# Nanobody variants against a gamma-butyrobetaine hydroxylase-like domain

A tryptophan on a helix stands out in this binding site, which is otherwise built from strands and loops. The target is a gamma-butyrobetaine hydroxylase-like N-terminal domain-containing protein from the Bacteroidota/Chlorobiota group, and the binder is a 122-residue nanobody. All structures and outcomes here are computed predictions, untested by experiment.

Target sequence: MLQLIKLKKSGEQDLTLFWNDGVETKISFQRLRDECPCAECKGETVLFESTEPKKKSPETPGIYELRQVEVVGNYSIQPIWGDGHNSGLYSWEYLRKISTHSAKS

Starting nanobody: EVQLVESGGGLVQPGGSLRLSCAASGFTFSNLVMSWVRQAPGKGLEWVADIFEGGGKKYYVDSVKGRFTISRDNAKKSLYLQMNSLRAEDTAVYYCARNLIEIFGKIIFVHRGQGTLVTVSS

A model of the two together, with the target as the first chain:
Amino acid sequence: MLQLIKLKKSGEQDLTLFWNDGVETKISFQRLRDECPCAECKGETVLFESTEPKKKSPETPGIYELRQVEVVGNYSIQPIWGDGHNSGLYSWEYLRKISTHSAKS
Amino acid sequence: EVQLVESGGGLVQPGGSLRLSCAASGFTFSNLVMSWVRQAPGKGLEWVADIFEGGGKKYYVDSVKGRFTISRDNAKKSLYLQMNSLRAEDTAVYYCARNLIEIFGKIIFVHRGQGTLVTVSS
Repeated sequence: MLQLIKLKKSGEQDLTLFWNDGVETKISFQRLRDECPCAECKGETVLFESTEPKKKSPETPGIYELRQVEVVGNYSIQPIWGDGHNSGLYSWEYLRKISTHSAKS
Repeated sequence: EVQLVESGGGLVQPGGSLRLSCAASGFTFSNLVMSWVRQAPGKGLEWVADIFEGGGKKYYVDSVKGRFTISRDNAKKSLYLQMNSLRAEDTAVYYCARNLIEIFGKIIFVHRGQGTLVTVSS
């Protein structure tokens, strides 16, 4: 069963994730935000309305500022961004999928 | 109902040893990473050790490496911490925990017990 055991900030704009199988992965704040799985960011059809994914400009204040991360249930995280966005729930499997293996050395 | 019950704490002199136990019930113990954490007087929670499902992978905070040994018995649904060469700075309430996650240096638990007090004093 895949489970995140540690989440640390690395560098200025990156996270390092430590997994229960001993693997380390890495993801930038930008990629984490750009891959947000919520309905607003994915552009889903709801009722009679179809929405395009919202594309945030790098100039938007706080869009890539990761202020806080909350754990939701025992299976996901909820990032809290500097622009107030907090709708994304990232499962352990999704986080593992969108992050890249960190090489030793 | 998920329960974790710690025991084995007590008063010990520097250099002494204690063995902590944690009895688990209400969940499938063998499928989870289990942890010991501790809280010294007036301080926040500190992660101490993890043990993976099969018992082969173990991780320790640097300050206890070589002195503490985490182990588990999945048949008995029990977690253990053998503490040797105890020091005054090891004085704390020790908790066993399931589903431990550390976020930005903060420890987040899904479940932990009431704790067992370890006092190391001359």

Numbering runs sequentially along each chain rather than by an antibody scheme. Each trial changes the incumbent, the best nanobody so far, and is compared with it.

## Trial 1: Y59H

With Y59H in CDR2, predicted binding is about the same. The tyrosine only grazes target G22, and the histidine makes no lasting contact, so this position seems peripheral. Binder F52 also loses its contact with target N20. The start remains the incumbent.

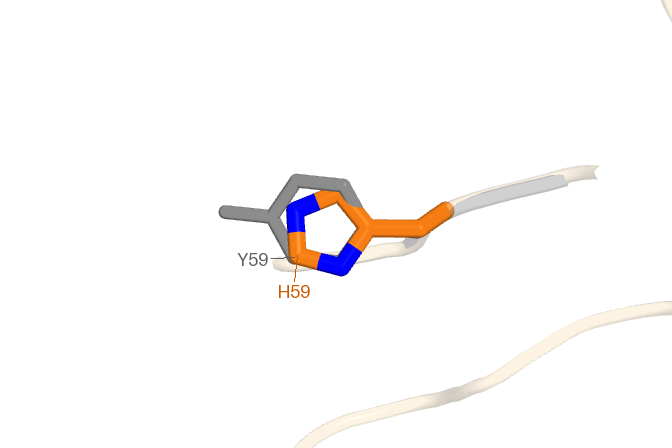
Y59H, with the old binder overlaid on the new pose, shows the old side chain in gray and the new in orange, while target residues, blue in close-ups, are too distant to appear. Only one of the repeated predictions is pictured each time, with dashes for its possible hydrogen bonds; the text goes by what most predictions agree on, which may be fewer bonds.

## Trial 2: L100D

The CDR3 change L100D is predicted to bind worse. Leucine lightly touches target Q3, L4 and I5, whereas the aspartate variant cannot be placed reliably. A charge beside these largely nonpolar residues may be costly to strip of water.

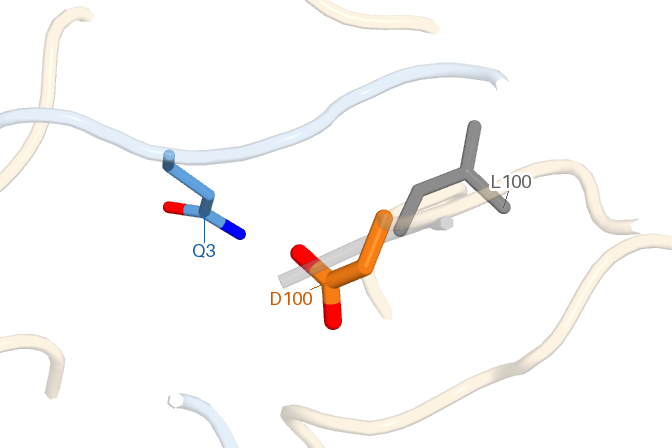
L100D is shown beside target Q3.

## Trial 3: I103T and F104L

Together, I103T and F104L in CDR3 worsen predicted binding. Binder I103 rests against target L7, V69 and V71. Binder F104 forms a backbone hydrogen bond with target L7 and fits against L7, K8, K9, L15 and V69. The variant has no dependable pose. Both replacements offer less nonpolar surface to this patch, but their effects cannot be separated.

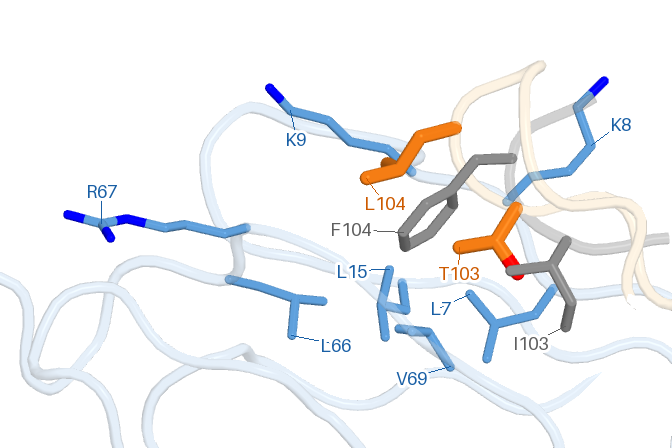
I103T and F104L appear among target residues including L7, L15 and V69.

## Trial 4: N99D and F104L

Pairing N99D with F104L gives a nanobody predicted to bind worse. Binder N99, in CDR3, only brushes target Q3 and N74, while F104 sits against the patch around target L7. The new pose is uncertain. Losing the aromatic ring is a plausible cause, though this trial does not isolate it.

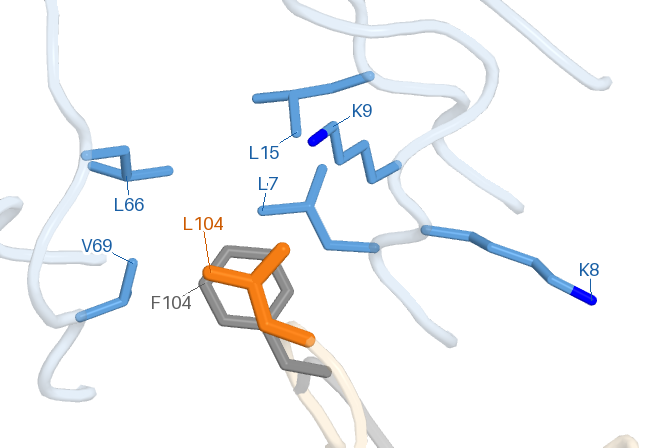
F104L is shown with target L7, K8, K9, L15, L66 and V69.

## Trial 5: V33L and K57I

V33L in CDR1 and K57I in CDR2 leave predicted binding essentially unchanged. Where valine skims target N20, the longer leucine lies against I5 and N20, and binder F52 gains contact with target D21 and G22. However, isoleucine cannot make the lysine's hydrogen bond to the target D21 backbone. Gains and losses may cancel, and neither change is kept.

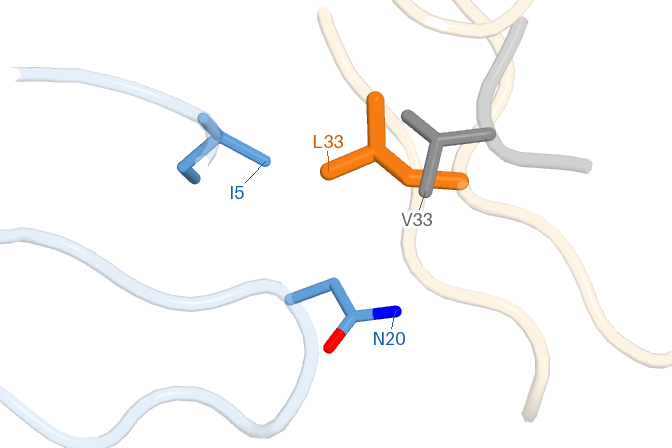
V33L appears next to target I5 and N20.

## Trial 6: E102Y and F104L

The variant carrying E102Y and F104L is predicted to bind worse. Binder E102, in CDR3, pairs its backbone with those of target I5 and L7 and lies along K6. The variant finds no reliable placement. It lacks both a negative charge beside that lysine and the F104 ring, and either loss could matter.

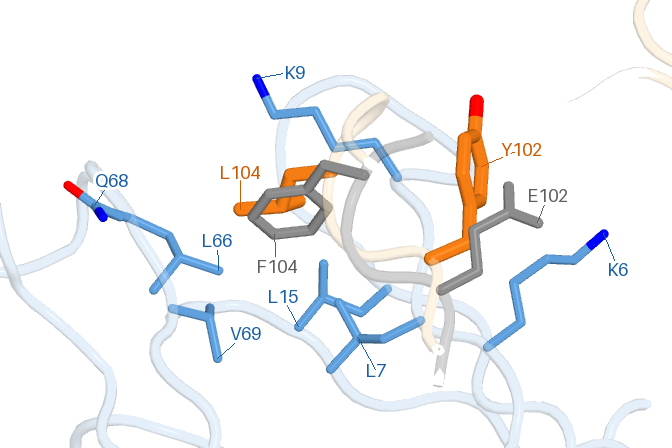
E102Y and F104L are drawn with target residues including K6, L7, L15 and V69.

## Trial 7: N99D

N99D alone is predicted to bind better and becomes the incumbent. Aspartate touches target Q3 and N74 as lightly as asparagine does, but binder F52 gains contact with target G22, and binder F109 with target N74. The charge may settle CDR3 or suit the lysine-rich site, though the local contacts do not show how. This result points to F104L as the likely liability in trial 4.

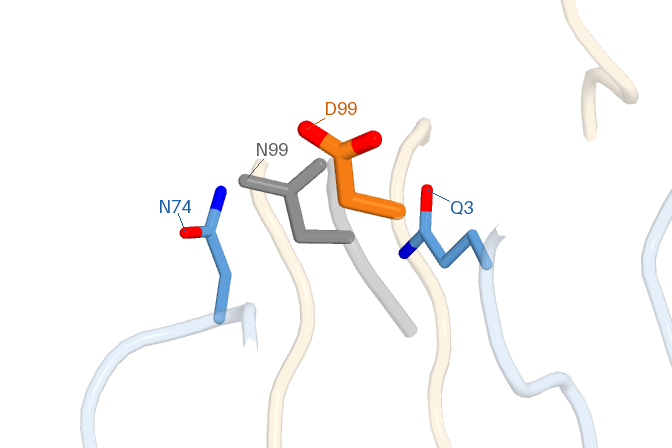
N99D is shown with target Q3 and N74.

## Trial 8: F109S

Predicted binding is far worse with F109S in CDR3. The phenylalanine leans on target N74, and with serine the nanobody has no well-defined pose. Serine may be too short to reach the target or support the loop here.

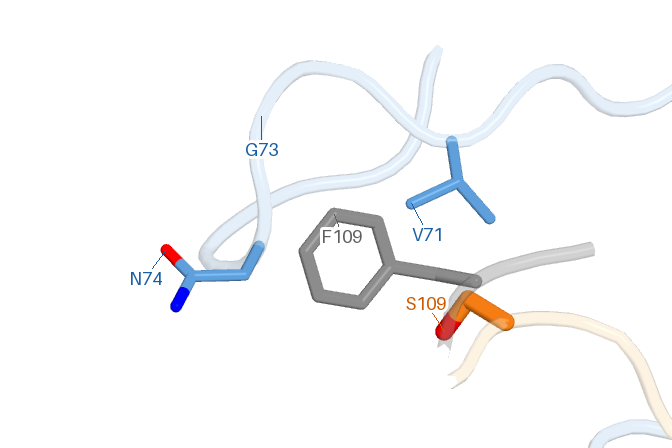
F109S, with the variant overlaid on the earlier pose, appears near target V71, G73 and N74.

## Trial 9: F52E

F52E in CDR2 is predicted to bind far worse. The ring covers target N20 and G22, and the glutamate variant cannot be positioned with confidence. Glutamate probably makes a poor substitute for that flat surface and may be repelled by target D21.

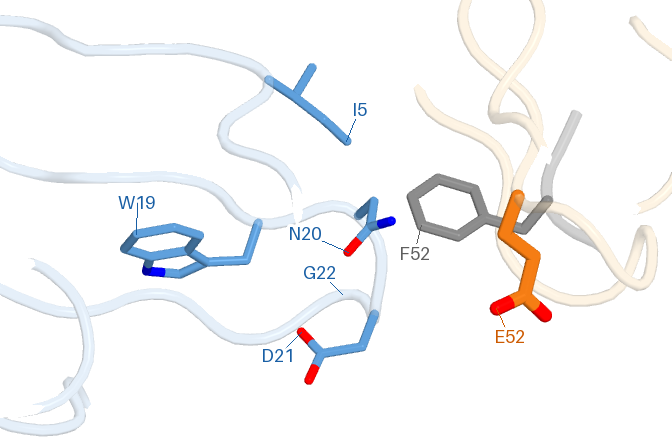
F52E is drawn with target I5, W19, N20, D21 and G22.

## Trial 10: I103V and F109E

Combining I103V with F109E improves predicted binding, and both join N99D in the incumbent. Valine still meets target L7 and V69 but no longer reaches V71, while glutamate takes over the ring's contact with target N74. Position 109 apparently need not be aromatic. The contacts do not explain the gain, and neither change can be credited alone.

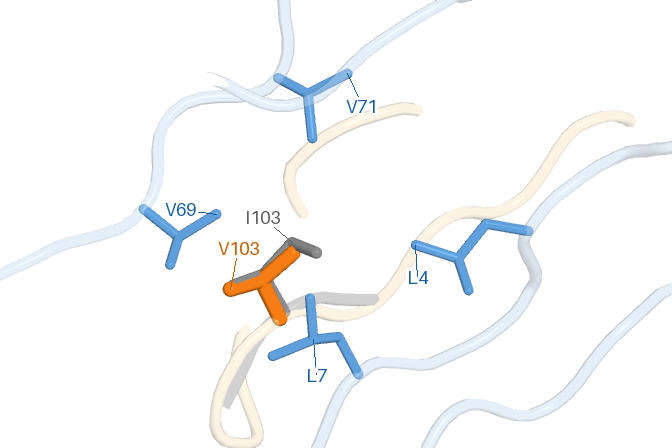
I103V appears among target L4, L7, V69 and V71.

## Trial 11: E102T

With E102T, the nanobody is predicted to bind far worse. Glutamate lies along target K6 and makes backbone hydrogen bonds to I5 and L7, whereas the threonine variant has no trustworthy pose. Threonine could in principle form the same bonds, which suggests that glutamate's length or charge matters.

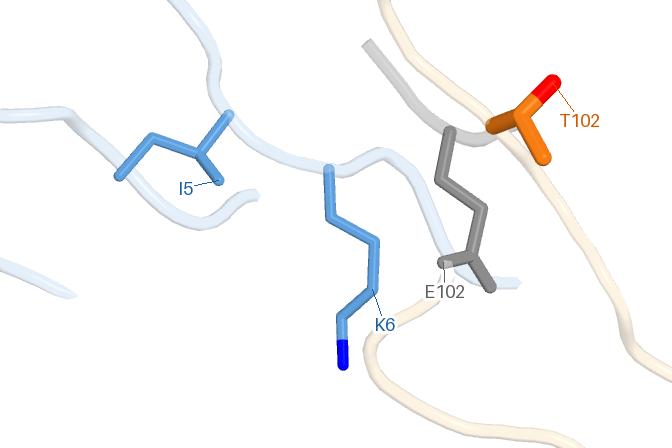
E102T is shown beside target I5 and K6.

## Trial 12: E109V

E109V makes predicted binding far worse. Glutamate rests on target N74, but valine holds no steady contact. Binder V103 also loses target L7, and binder F52 loses target G22. A new hydrogen bond from binder D99 to target Q3 and contact between binder I101 and target L4 do not compensate. The short, branched side chain may shift how CDR3 sits.

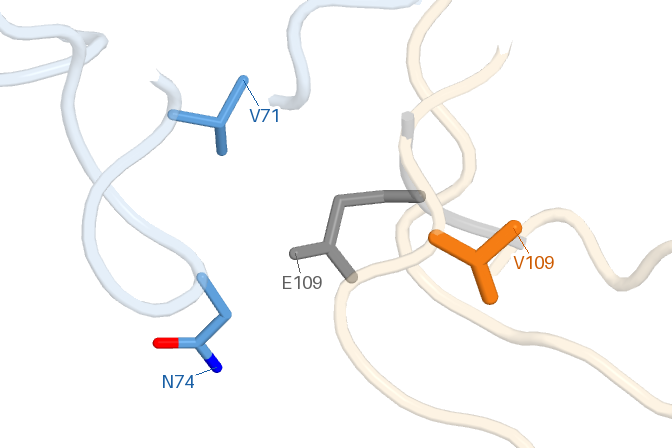
E109V appears with target V71 and N74.

## Trial 13: F52L and I101H

The pair F52L and I101H is predicted to bind far worse. In the incumbent, F52 spans target I5, N20, D21 and G22, while I101 in CDR3 nestles against target V71 and W92. The variant's placement is unresolved. Leucine may cover too little surface, polar histidine may suit the hydrophobic patch poorly, or both.

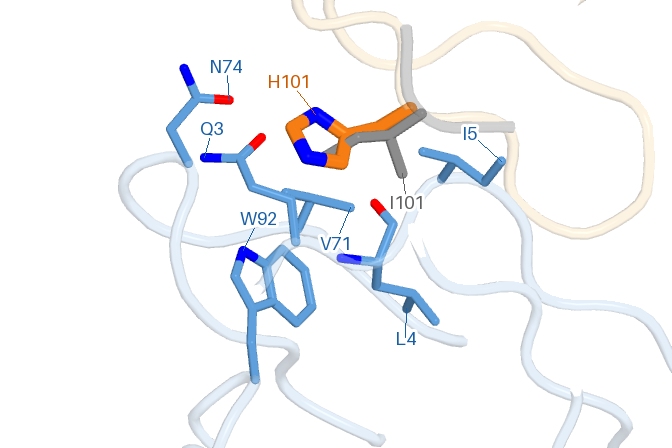
I101H is drawn with target residues including L4, V71 and W92.

## Trial 14: L100Y and I108W

Introducing L100Y and I108W into CDR3 leaves predicted binding far worse. Tyrosine presses on target I5 and K6, where leucine only grazes L4 and I5. Tryptophan keeps isoleucine's contact with target V71 and adds E70. Binder D50 gains a salt bridge with target K6 and binder I101 reaches target N74, while binder F52 loses target N20. These mostly added contacts do not explain the result, though the bulky rings may strain the loop.

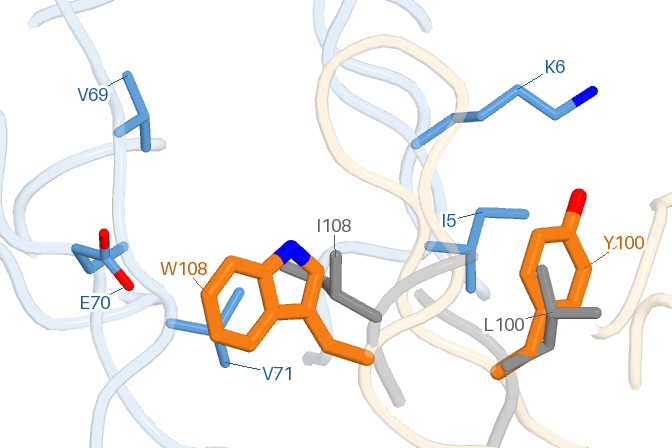
L100Y and I108W appear with target I5, K6, V69, E70 and V71.

## Trial 15: E102A

E102A is predicted to bind far worse. Glutamate's backbone pairing with target I5 and L7 gives way to an uncertain pose. As with threonine, the likely loss is a long, acidic side chain alongside target K6.

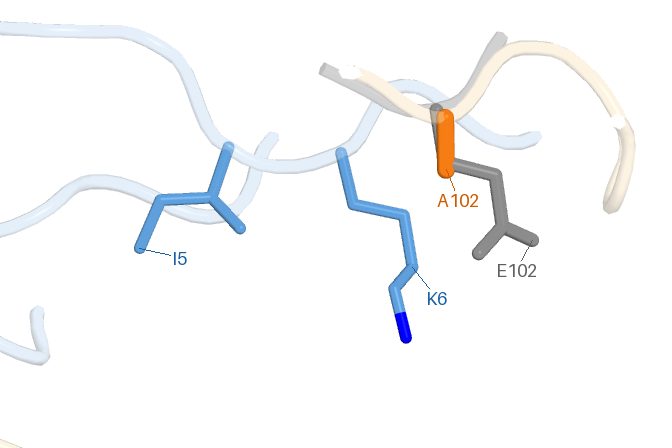
E102A, with the variant overlaid on the earlier pose, is shown beside target I5 and K6.

## Trial 16: E53Q and I108A

With E53Q in CDR2 and I108A in CDR3, the nanobody is predicted to bind better, and both changes enter the incumbent. Binder E53 has no stable contact, whereas glutamine, whose amide can donate a hydrogen bond, bonds to the target N20 backbone. Alanine retains isoleucine's contact with target V71, and binder I101 gains target L4. The new bond, a closer fit of CDR3, or both may account for the improvement.

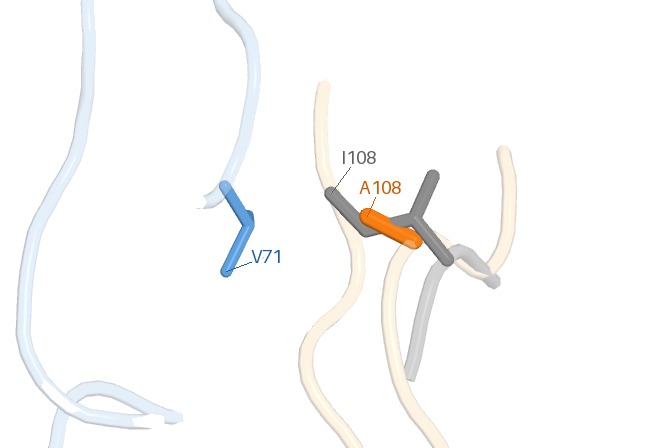
I108A is shown next to target V71.

## Trial 17: E102K

Reversing a charge with E102K gives far worse predicted binding. The nanobody adopts a different pose: position 102 pairs with the backbone of target R67 and V69 instead of I5 and L7, and it both touches and hydrogen-bonds to target Q68. Repulsion from target K6 may displace it, consistent with a preference for glutamate here.

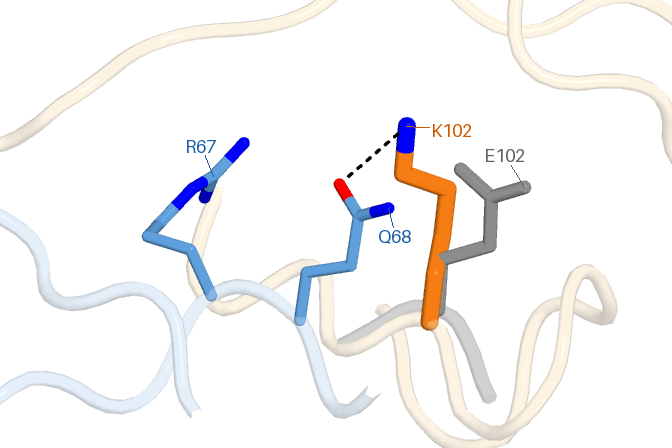
E102K, with the old binder overlaid on the new pose, appears near target R67 and Q68.

## Trial 18: V33T and E109R

A variant with V33T and E109R is predicted to bind far worse. Valine sits against target I5 and N20, while threonine only brushes N20. Binder E109 now lies against target V71, whereas arginine contacts target N74 and hydrogen-bonds to it and to the G73 backbone. Lost nonpolar contact or the reversed charge may outweigh these bonds.

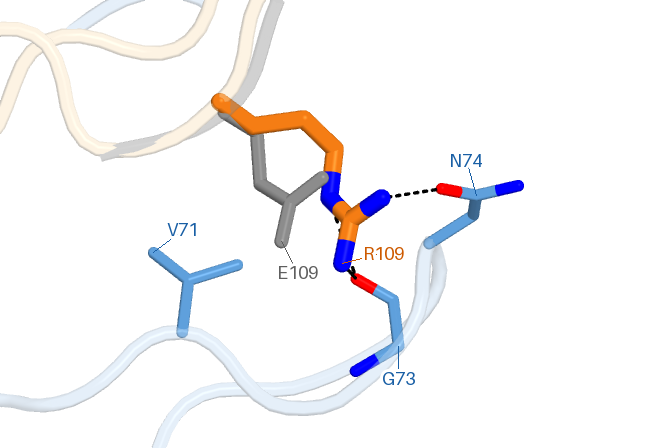
E109R is drawn with target V71, G73 and N74.

## Trial 19: K57S and D99Q

Predicted binding becomes far worse when K57S accompanies D99Q. Serine drops the lysine's hydrogen bond, which in this incumbent goes to the target G22 backbone. Where aspartate grazes target Q3, glutamine lies against Q3 and N74 and hydrogen-bonds to N74, but binder E109 loses target V71. Since K57 is replaced without net harm in trial 5, the lost charge at 99 is a reasonable suspect, though neither change is isolated.

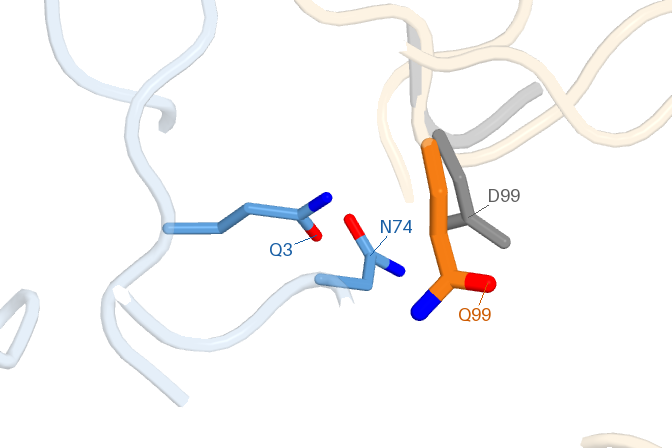
D99Q appears beside target Q3 and N74.

## The resulting design: E53Q, N99D, I103V, I108A and F109E

The best design in the series is the incumbent from trial 16. It is predicted to bind far better than the start, and its interface is modelled with confidence.

Final nanobody: EVQLVESGGGLVQPGGSLRLSCAASGFTFSNLVMSWVRQAPGKGLEWVADIFQGGGKKYYVDSVKGRFTISRDNAKKSLYLQMNSLRAEDTAVYYCARDLIEVFGKIAEVHRGQGTLVTVSS

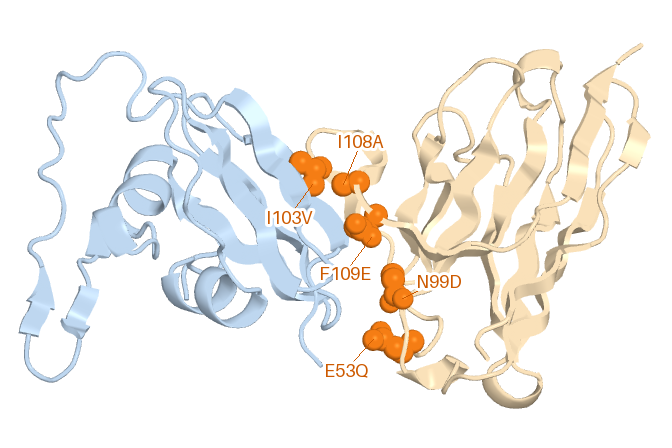
The whole final complex shows the target in pale blue and the binder in pale orange, with side chains that differ from the start as orange spheres.

## What this target wants from a binder

The predictions favor a CDR3 that pairs with a target strand, through backbone hydrogen bonds from binder E102 to target I5 and L7 and from binder F104 to target L7. Glutamate at 102, beside target K6, fares far better than threonine, alanine or lysine. Hydrophobic side chains flank it: I101 against target L4, V71 and W92, V103 against target L7 and V69, and F104 across the patch around target L7 and L15. Those binder positions are only changed in combinations, so their individual preferences are less certain.

Elsewhere in CDR3, the predictions favor aspartate at 99, leucine at 100 and glutamate at 109, while a small alanine suffices at 108. Around target N20 and G22, they favor aromatic F52, supported by nonpolar V33 and by hydrogen bonds from Q53 and K57 to the target backbone.

The predictions argue against acids at binder positions 52 and 100, against removing those at 102 and 109 and probably 99, and against large rings at 100 and 108 together. Added contacts alone are a poor guide, since several variants gain hydrogen bonds or a salt bridge and are still predicted to bind far worse.